# Shaping a minibinder for a Simiduia HAMP domain-containing protein

Target, a HAMP domain-containing protein from Simiduia: MTHICISDAIEILEELVACLDDAYWEAGTIEDKDRFYNLIYAINRELSELSKLSVQDHNLAYERISLEFTQAKDRLNALKNSVDTQVLRSRTAQHLADCLVSMQQMLG

Starting binder, 76 residues: SAQLNRVLRMTLTLLSLRFERDSKKTGEPAVRAARTILSRARDVLEHAEEYGAEEDIKERARAMIEAAEEYLRRFA

Predicted structure:
């Protein structure tokens, strides 16, 4: 399924932010916290733009809106490929990996 | 510490948008959404207290907890 509606995108992005938030608090270095912070910020920018749309429009096909999230795509894909190298709790790492797969499928 | 406050604010803003949207739902999905909001807002307050976040962040988290609890008392 390469086509999702805005409602689906909102759910995927909200879950991804929750996973990244857990990762942020668990991160042991300032560098890792900065990385997670920047990703959270980019996704929140996209969610903020989506929140401006009418609820009736949530059945429309999702397309990225914000520059910040568009620029973050490569960083999110890189994180997906390196989740197992992050110093995180096993549950957080697994949940984050699952969320990143969902995000990639949404954008693909 | 400024970054910590920004992370907490971003989380609270997101949860407020989710709660506003989800409070318009009915039935078990709305109750489940309110429980999720409550759980996440409690996490925000815990982190805000642990790391000494700004008082307005704590106040917002407490207000959201109260709003979610009130919703659950009425509809759960």
């Amino acid at each position: 399924m390469t086509h999702i509606c805005i409602s689906d995108a909102i759910e995927i992005l909200e879950e991804l932010v929750a996973c990244l938030d857990d990762a942020y608090w668990e991160a042991g270095t300032i560098e890792d916290k900065d990385r997670f912070y920047n990703l959270i910020y980019a996704i929140n920018r996209e969610l903020s733009e989506l929140s401006k749309l009418s609820v009736q429009d949530h059945n429309l096909a999702y397309e990225r809106i914000s520059l910040e999230f568009t620029q973050a795509k490569d960083r999110l894909n890189a994180l997906k490929n390196s989740v197992d190298t992050q110093v995180l709790r096993s549950r957080t790492a697994q949940h984050l990996a699952d969320c990143l797969v969902s995000m990639q499928q949404m954008l693909g | 510490s400024a970054q910590l406050n920004r992370v907490l604010r971003m989380t609270l803003t997101l949860l407020s948008l989710r709660f506003e949207r989800d409070s318009k739902k009915t039935g078990e999905p709305a109750v489940r959404a309110a429980r999720t909001i409550l759980s996440r807002a409690r996490d925000v307050l815990e982190h805000a207290e642990e790391y000494g976040a700004e008082e307005d962040i704590k106040e917002r988290a407490r207000a959201m907890i109260e709003a979610a609890e009130e919703y659950l008392r009425r509809f759960a």

The target site is helical, with an aromatic patch (Y24, W25, Y37, Y41), acidic residues (E14, D21, D22, D34) and a mixed stretch around V17, N44, L47 and S51. The binder lays helix 1 along it, supported by R40, H47 and Y51 from helix 2.

All structures and binding effects here are computed, not measured. Each trial mutates the current lead, meaning the best design so far.

## V to F at position 7

What does a larger, aromatic side chain do here in helix 1?

Predicted binding is greatly reduced. Binder V7 sits against target Y24, W25 and Y37, and F7 also reaches target D21 and I40. However, binder Q3 and T11 lose their hydrogen bonds to target Y24 and D21, respectively. The rigid ring may fit only at its neighbours' expense.

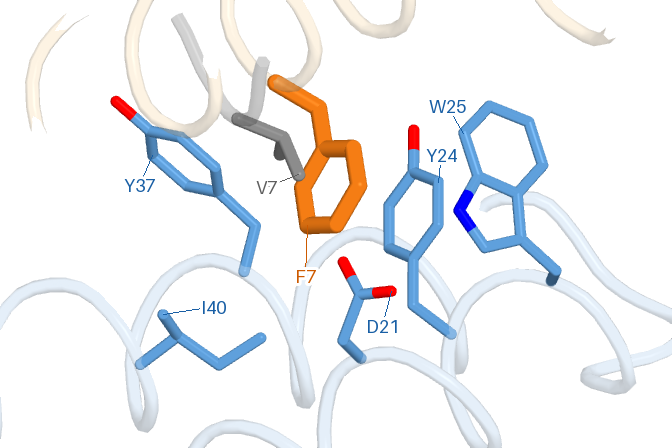
V to F at position 7, with the old side chain gray, the new one orange and target D21, Y24, W25, Y37 and I40 blue. Here and below, any dashes link polar atoms that lie close in one sampled model; some don't hold up in repeat predictions, and the text doesn't count them.

## R to E at position 18

How does reversing this charge in helix 1 fare?

The variant ranks far lower. Binder R18 forms a salt bridge with target E14, whereas the variant cannot be placed reliably on the target. Glutamate probably turns attraction into repulsion.

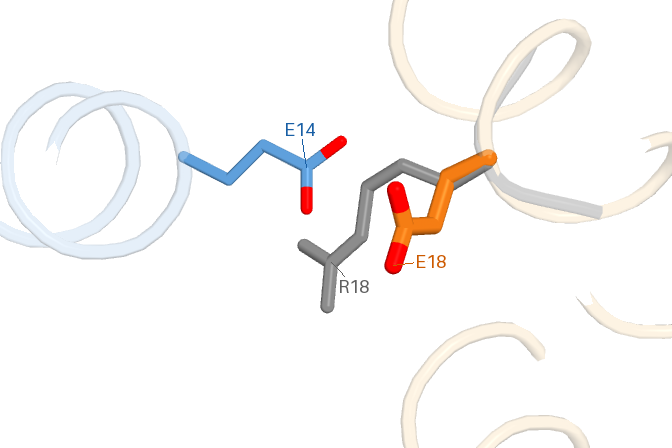
R to E at position 18, overlaid on the earlier pose beside target E14.

## L to D at position 14

What happens when an acid enters the middle of helix 1?

The mutation is predicted to be strongly deleterious. Binder L14 rests on target V17 and L47, and with aspartate no dependable binding mode emerges. Burying a charge against these hydrophobic residues is probably costly.

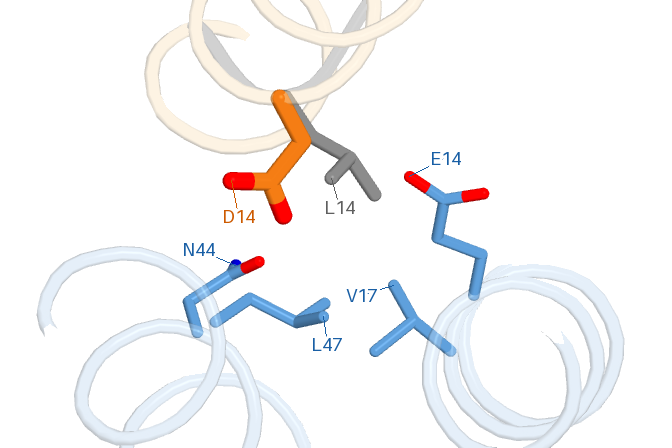
L to D at position 14, overlaid on the earlier pose near target E14, V17, N44 and L47.

## R to I at position 18

Can a hydrophobic residue stand in for this arginine?

Predicted binding is sharply reduced. Binder R18 both lies against target E14 and pairs with its charge, while the variant's placement is uncertain. Since neutral isoleucine fares poorly, as glutamate does, the salt bridge itself probably matters.

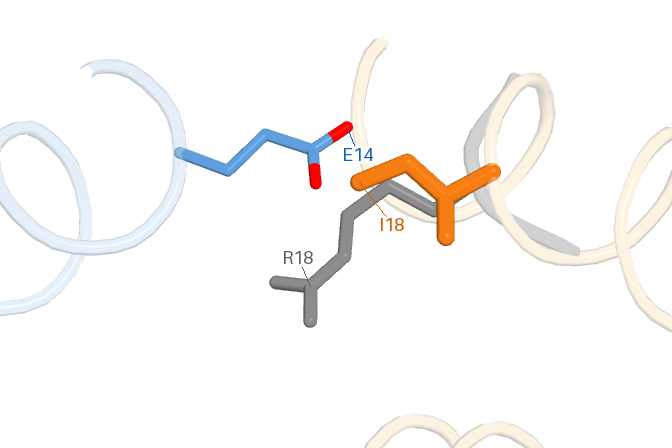
R to I at position 18, overlaid on the earlier pose beside target E14.

## Q to H at position 3, R to K at 6, T to N at 11

Are these polar residues of helix 1 interchangeable with others?

The combination ranks far lower. In the current lead, hydrogen bonds join binder Q3 to target Y24 and D34, binder R6 to target Y37, and binder T11 to target D21. The variant has no clear pose. Hydrogen bonds depend on reach and angle, which may explain this, but no single mutation can be blamed.

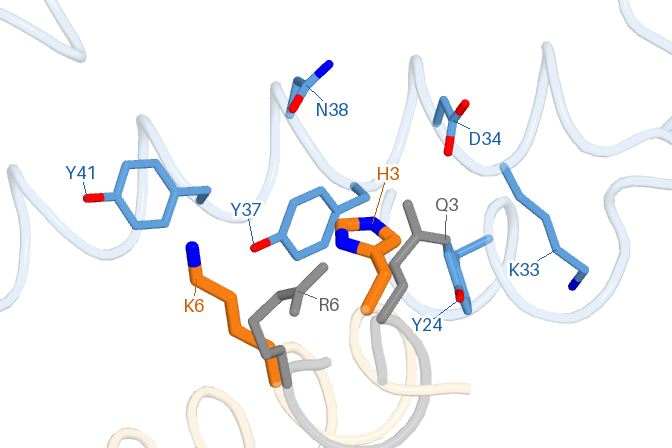
Q to H at position 3 and R to K at 6, overlaid on the earlier pose near target Y24, D34 and Y37.

## V to A at position 7, R to K at 21

What follows from shortening these helix 1 side chains?

Predicted binding is much reduced, and the docking becomes uncertain. Alanine may underfill the space binder V7 occupies among the target's aromatics, or lysine may pair less well than binder R21 with target E14.

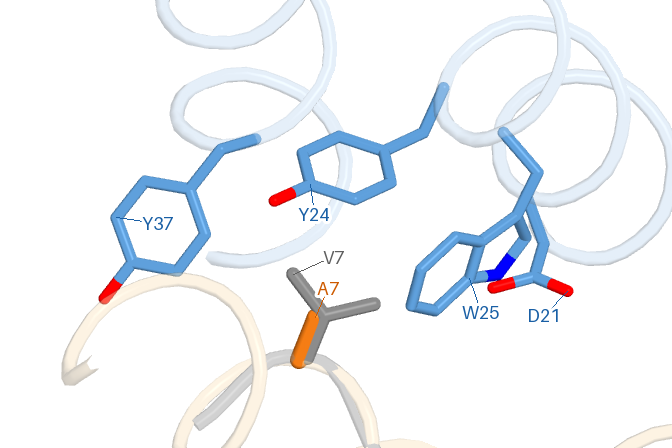
V to A at position 7, overlaid on the earlier pose near target Y24, W25 and Y37.

## L to I at position 4, H to R at 47, E to L at 54

How do changes in helix 1, helix 2 and a loop combine?

Predicted binding is improved, and all three mutations enter the current lead. Binder I4 keeps leucine's contacts with target Y24 and W25. Binder R47 still lies on target W25 and adds salt bridges to target D21 and D22. Position 54 makes no lasting contact either way, and binder L14 leaves target V17. The new charge pairing is a plausible cause, though it is not tested alone.

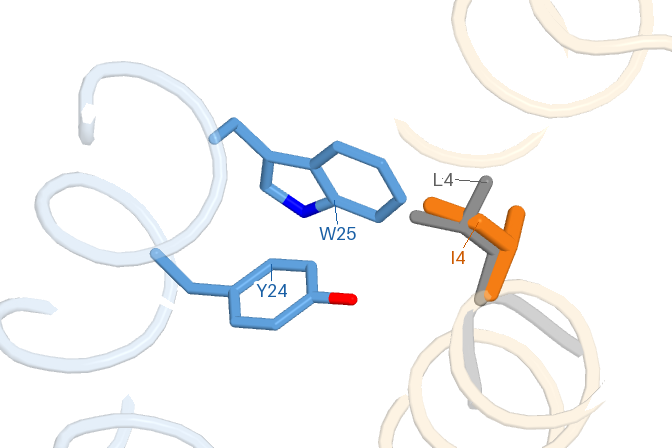
L to I at position 4, beside target Y24 and W25.

## L to P at position 14, R to N at 40, Y to K at 51

What comes of these changes across both contacting helices?

The design ranks far lower and has no trustworthy pose. In the current lead, binder L14 touches target L47, binder R40 pairs with target D21, and binder Y51 rests on target W25. All these contacts are at risk, and proline may also distort helix 1.

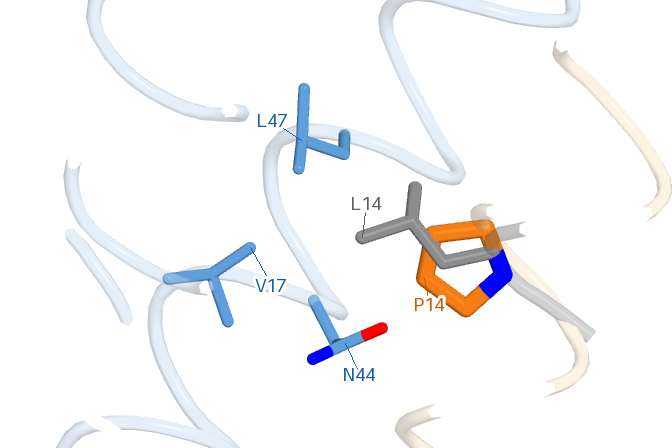
L to P at position 14, overlaid on the earlier pose near target V17, N44 and L47.

## L to F at position 8, L to I at 14

Can other hydrophobic residues replace these helix 1 leucines?

The pair is predicted to be highly deleterious. Binder F8 stays on target W25, and binder I14 adds target V17 and N44 to its L47 contact, while binder I4 loses target Y24. These contacts do not explain so large a drop.

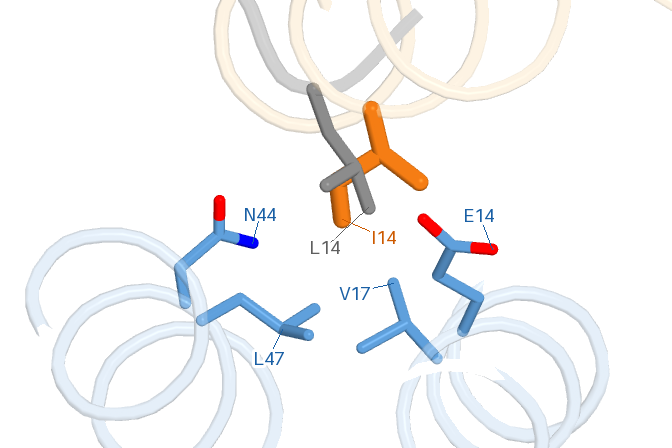
L to I at position 14, among target E14, V17, N44 and L47.

## L to R at position 17

What does a positive charge do at this point in helix 1?

The variant ranks higher and becomes the current lead. Binder R17 touches target S51, as leucine does, and binder L14 gains contact with target E14 and V17. A long side chain with a polar tip may suit this partly polar surface, although no new salt bridge appears.

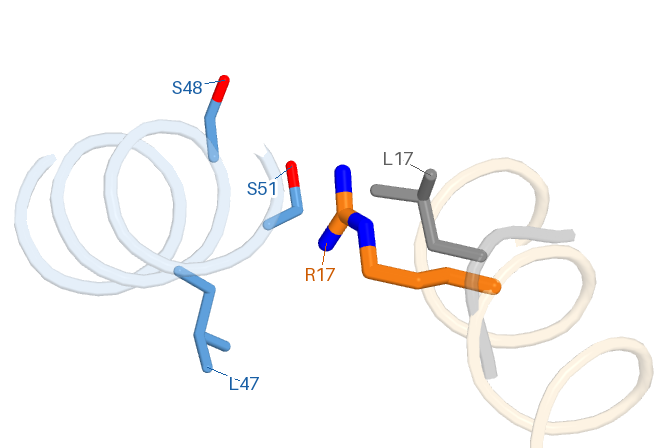
L to R at position 17, near target L47, S48 and S51.

## L to G at position 8, M to G at 10, T to A at 11

How does helix 1 fare with these side chains trimmed?

Predicted binding is greatly reduced. Binder position 8 lets go of target W25, and position 10 of target Y37, I40, Y41 and N44. Target D21 loses its hydrogen bond from binder T11 and its salt bridge with binder R47. Lost contacts probably contribute, and glycines may also loosen the helix.

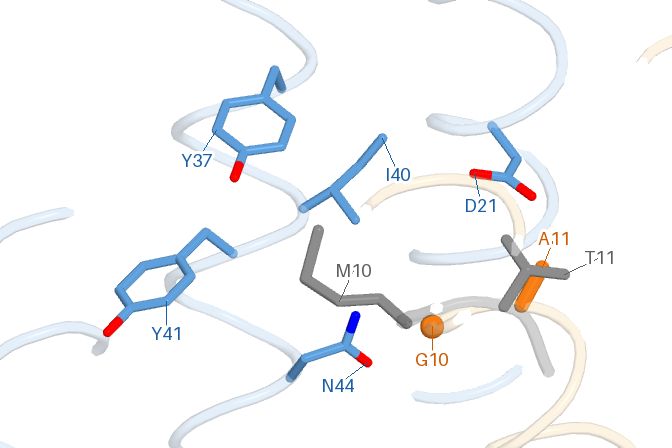
M to G at position 10 and T to A at 11, near target D21, Y37, I40, Y41 and N44.

## V to F at position 7, R to E at 18

Do these mutations behave differently together, on the current lead?

They rank far lower here too, with no reliable complex. Binder V7's fit among the target's aromatics and binder R18's salt bridge to target E14 are presumably both disturbed.

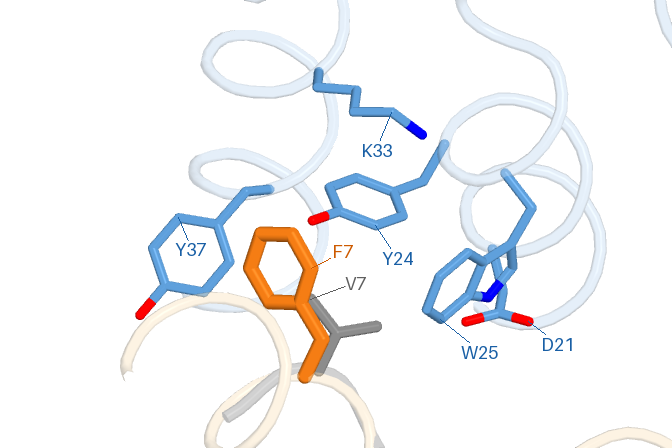
V to F at position 7, overlaid on the earlier pose near target Y24, W25 and Y37.

## M to R at position 10

Does arginine suit this spot in helix 1?

It is predicted to be strongly deleterious. Binder M10 spans target Y37, I40, Y41 and N44, of which arginine keeps only Y37. The binder shifts, and its R6, L14 and R17 lose packing against target Y37, E14 and S51, respectively. This largely hydrophobic patch seems to accommodate a charge poorly.

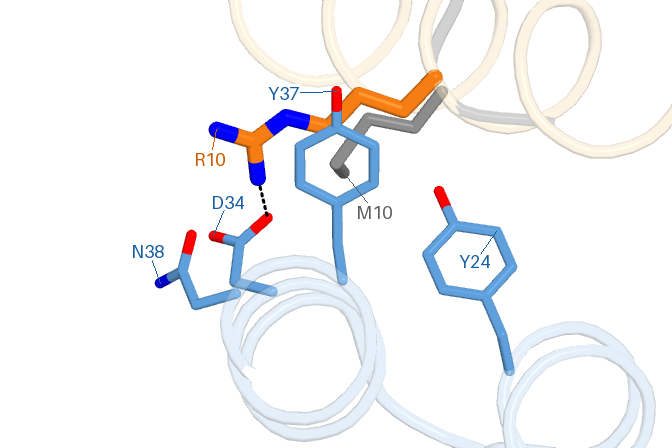
M to R at position 10, with the old binder overlaid on the new pose near target Y24, D34, Y37 and N38.

## Q to N at position 3, R to E at 40 and 47

What if position 3 shortens while these helix 2 residues turn acidic?

Predicted binding is sharply reduced. In the current lead, binder R40 and R47 pair with target D22 and D21. The variant docks differently: binder position 3 moves from target Y24, D34 and Y37 to S51, and binder E47 pairs with target R45 and K52. Repulsion from the target's acids may drive the move.

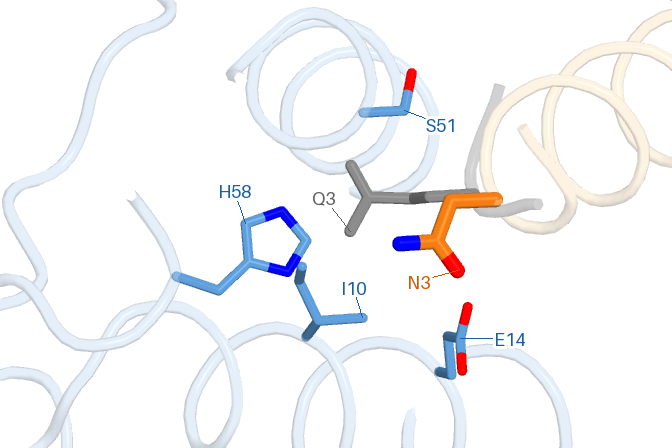
Q to N at position 3, with the old binder overlaid on the new pose near target I10, E14, S51 and H58.

## L to I at position 14, R to E at 40

How does a leucine isomer fare alongside a charge reversal?

This variant ranks far lower, and its placement is unresolved. Binder L14 lies against target E14 and V17 in the current lead, and binder R40 pairs with target D22. Altered branching, charge repulsion or both could be responsible.

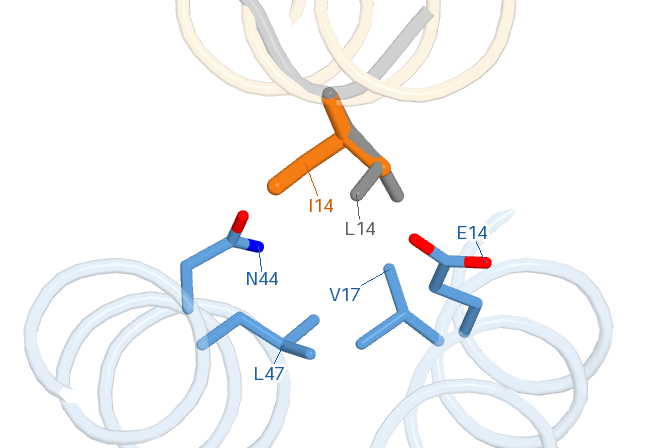
L to I at position 14, overlaid on the earlier pose near target E14, V17, N44 and L47.

## V to M at position 7, D to S at 22

What do a longer hydrophobic side chain and one less acid do in helix 1?

The pair is predicted to be beneficial and joins the current lead. Binder M7 keeps target Y24, W25 and Y37 and adds D21 and I40, while binder position 22 stays off the interface. Binder R6 gains a salt bridge to target D34 and binder R17 a hydrogen bond to target N44, though binder Q3 leaves target Y24 and Y37.

Phenylalanine reaches the same residues as methionine, so flexibility may be the difference. A contribution from binder S22 cannot be excluded.

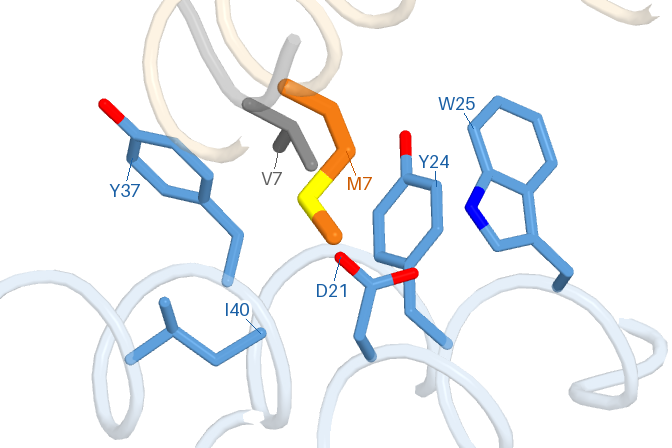
V to M at position 7, among target D21, Y24, W25, Y37 and I40.

## I to V at position 4, R to N at 18

Will smaller side chains serve at these helix 1 positions?

Predicted binding is reduced. Binder V4 still touches target W25, but binder N18 only grazes target E14, and binder R6 loses its salt bridge to target D34. Losing the charge pair with target E14 is a likely cause, consistent with the other mutations at position 18.

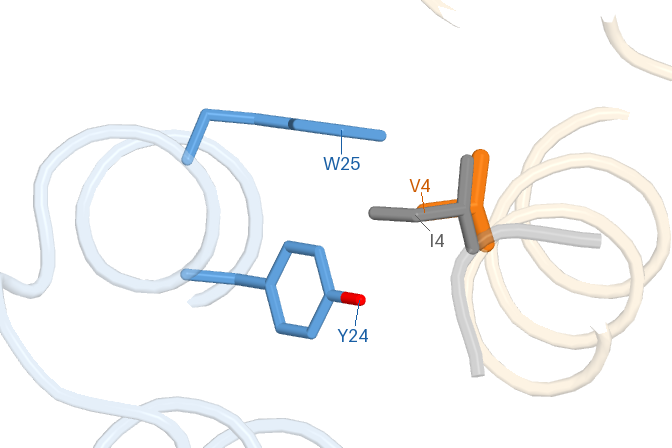
I to V at position 4, beside target Y24 and W25.

## E to V at position 20, L to D at 54, R to V at 74

What is the effect of these changes in helix 1, the loop and helix 3?

Predicted binding is essentially unchanged, so the current lead stays. None of these positions holds a contact with the target, before or after. Adjustments elsewhere, including a salt bridge gained between binder K25 and target E11 and one lost between binder R40 and target D21, bring no clear net effect.

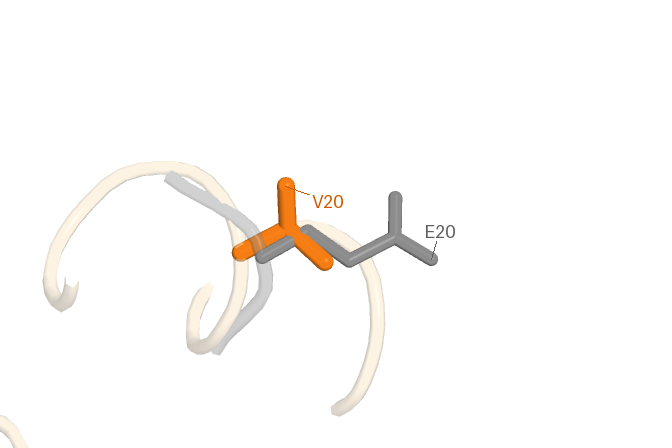
E to V at position 20, with no target residue close enough to draw.

## L to V at position 14, R to E at 47

What results from a shorter residue in helix 1 and an acid in helix 2?

The design ranks far lower. Binder position 14 keeps target V17 but trades target N44 for D21, and binder E47 remains on target W25. The pose shifts, separating binder I4 from target W25 and breaking binder R6's salt bridge to target D34. Valine's shorter reach or glutamate's nearness to the target's acids may be responsible.

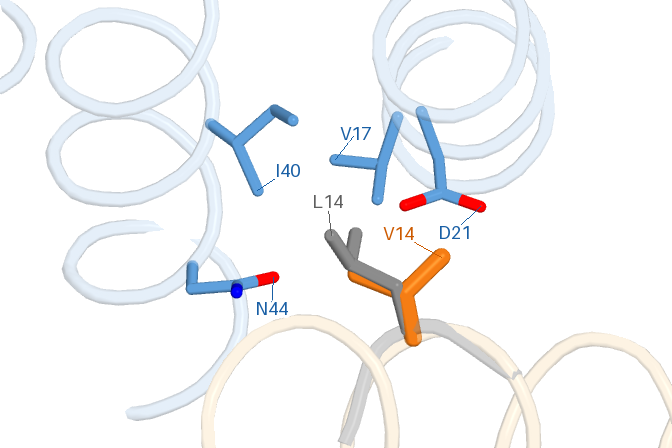
L to V at position 14, with the old binder overlaid on the new pose near target V17, D21, I40 and N44.

## The resulting design and what the target wants

The best design ranks far higher than the start. It carries L to I at position 4, V to M at 7, L to R at 17, D to S at 22, H to R at 47 and E to L at 54.

Its sequence: SAQINRMLRMTLTLLSRRFERSSKKTGEPAVRAARTILSRARDVLERAEEYGALEDIKERARAMIEAAEEYLRRFA

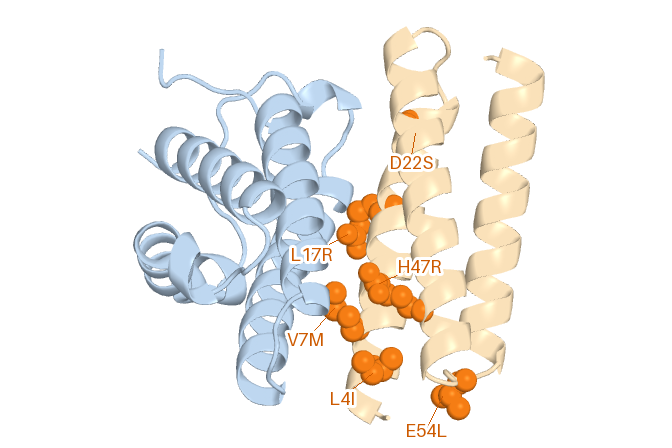
The final complex, with the target pale blue, the binder pale orange and side chains that differ from the start as orange spheres.

The predictions favor a hydrophobic strip on binder helix 1: flexible methionines at 7 and 10 against the target's aromatics and I40, and leucine at 14 against target V17 and N44. Binder I4, L8, R47 and Y51 surround target W25.

Around this strip, they favor positive charges and hydrogen bond donors. Binder R18 and R21 face target E14, binder T11 and R40 face target D21, and binder Q3 and R6 face target D34. Binder R17 bonds to target N44 and lies along target L47, S48 and S51. Among these polar residues, only binder R17 and R18 are supported by single mutations.

The predictions argue against phenylalanine at binder position 7, arginine at 10, aspartate at 14 and loss of arginine at 18. Combined mutations also suggest avoiding acids at 40 and 47, isoleucine or valine at 14, and glycine or proline within helix 1.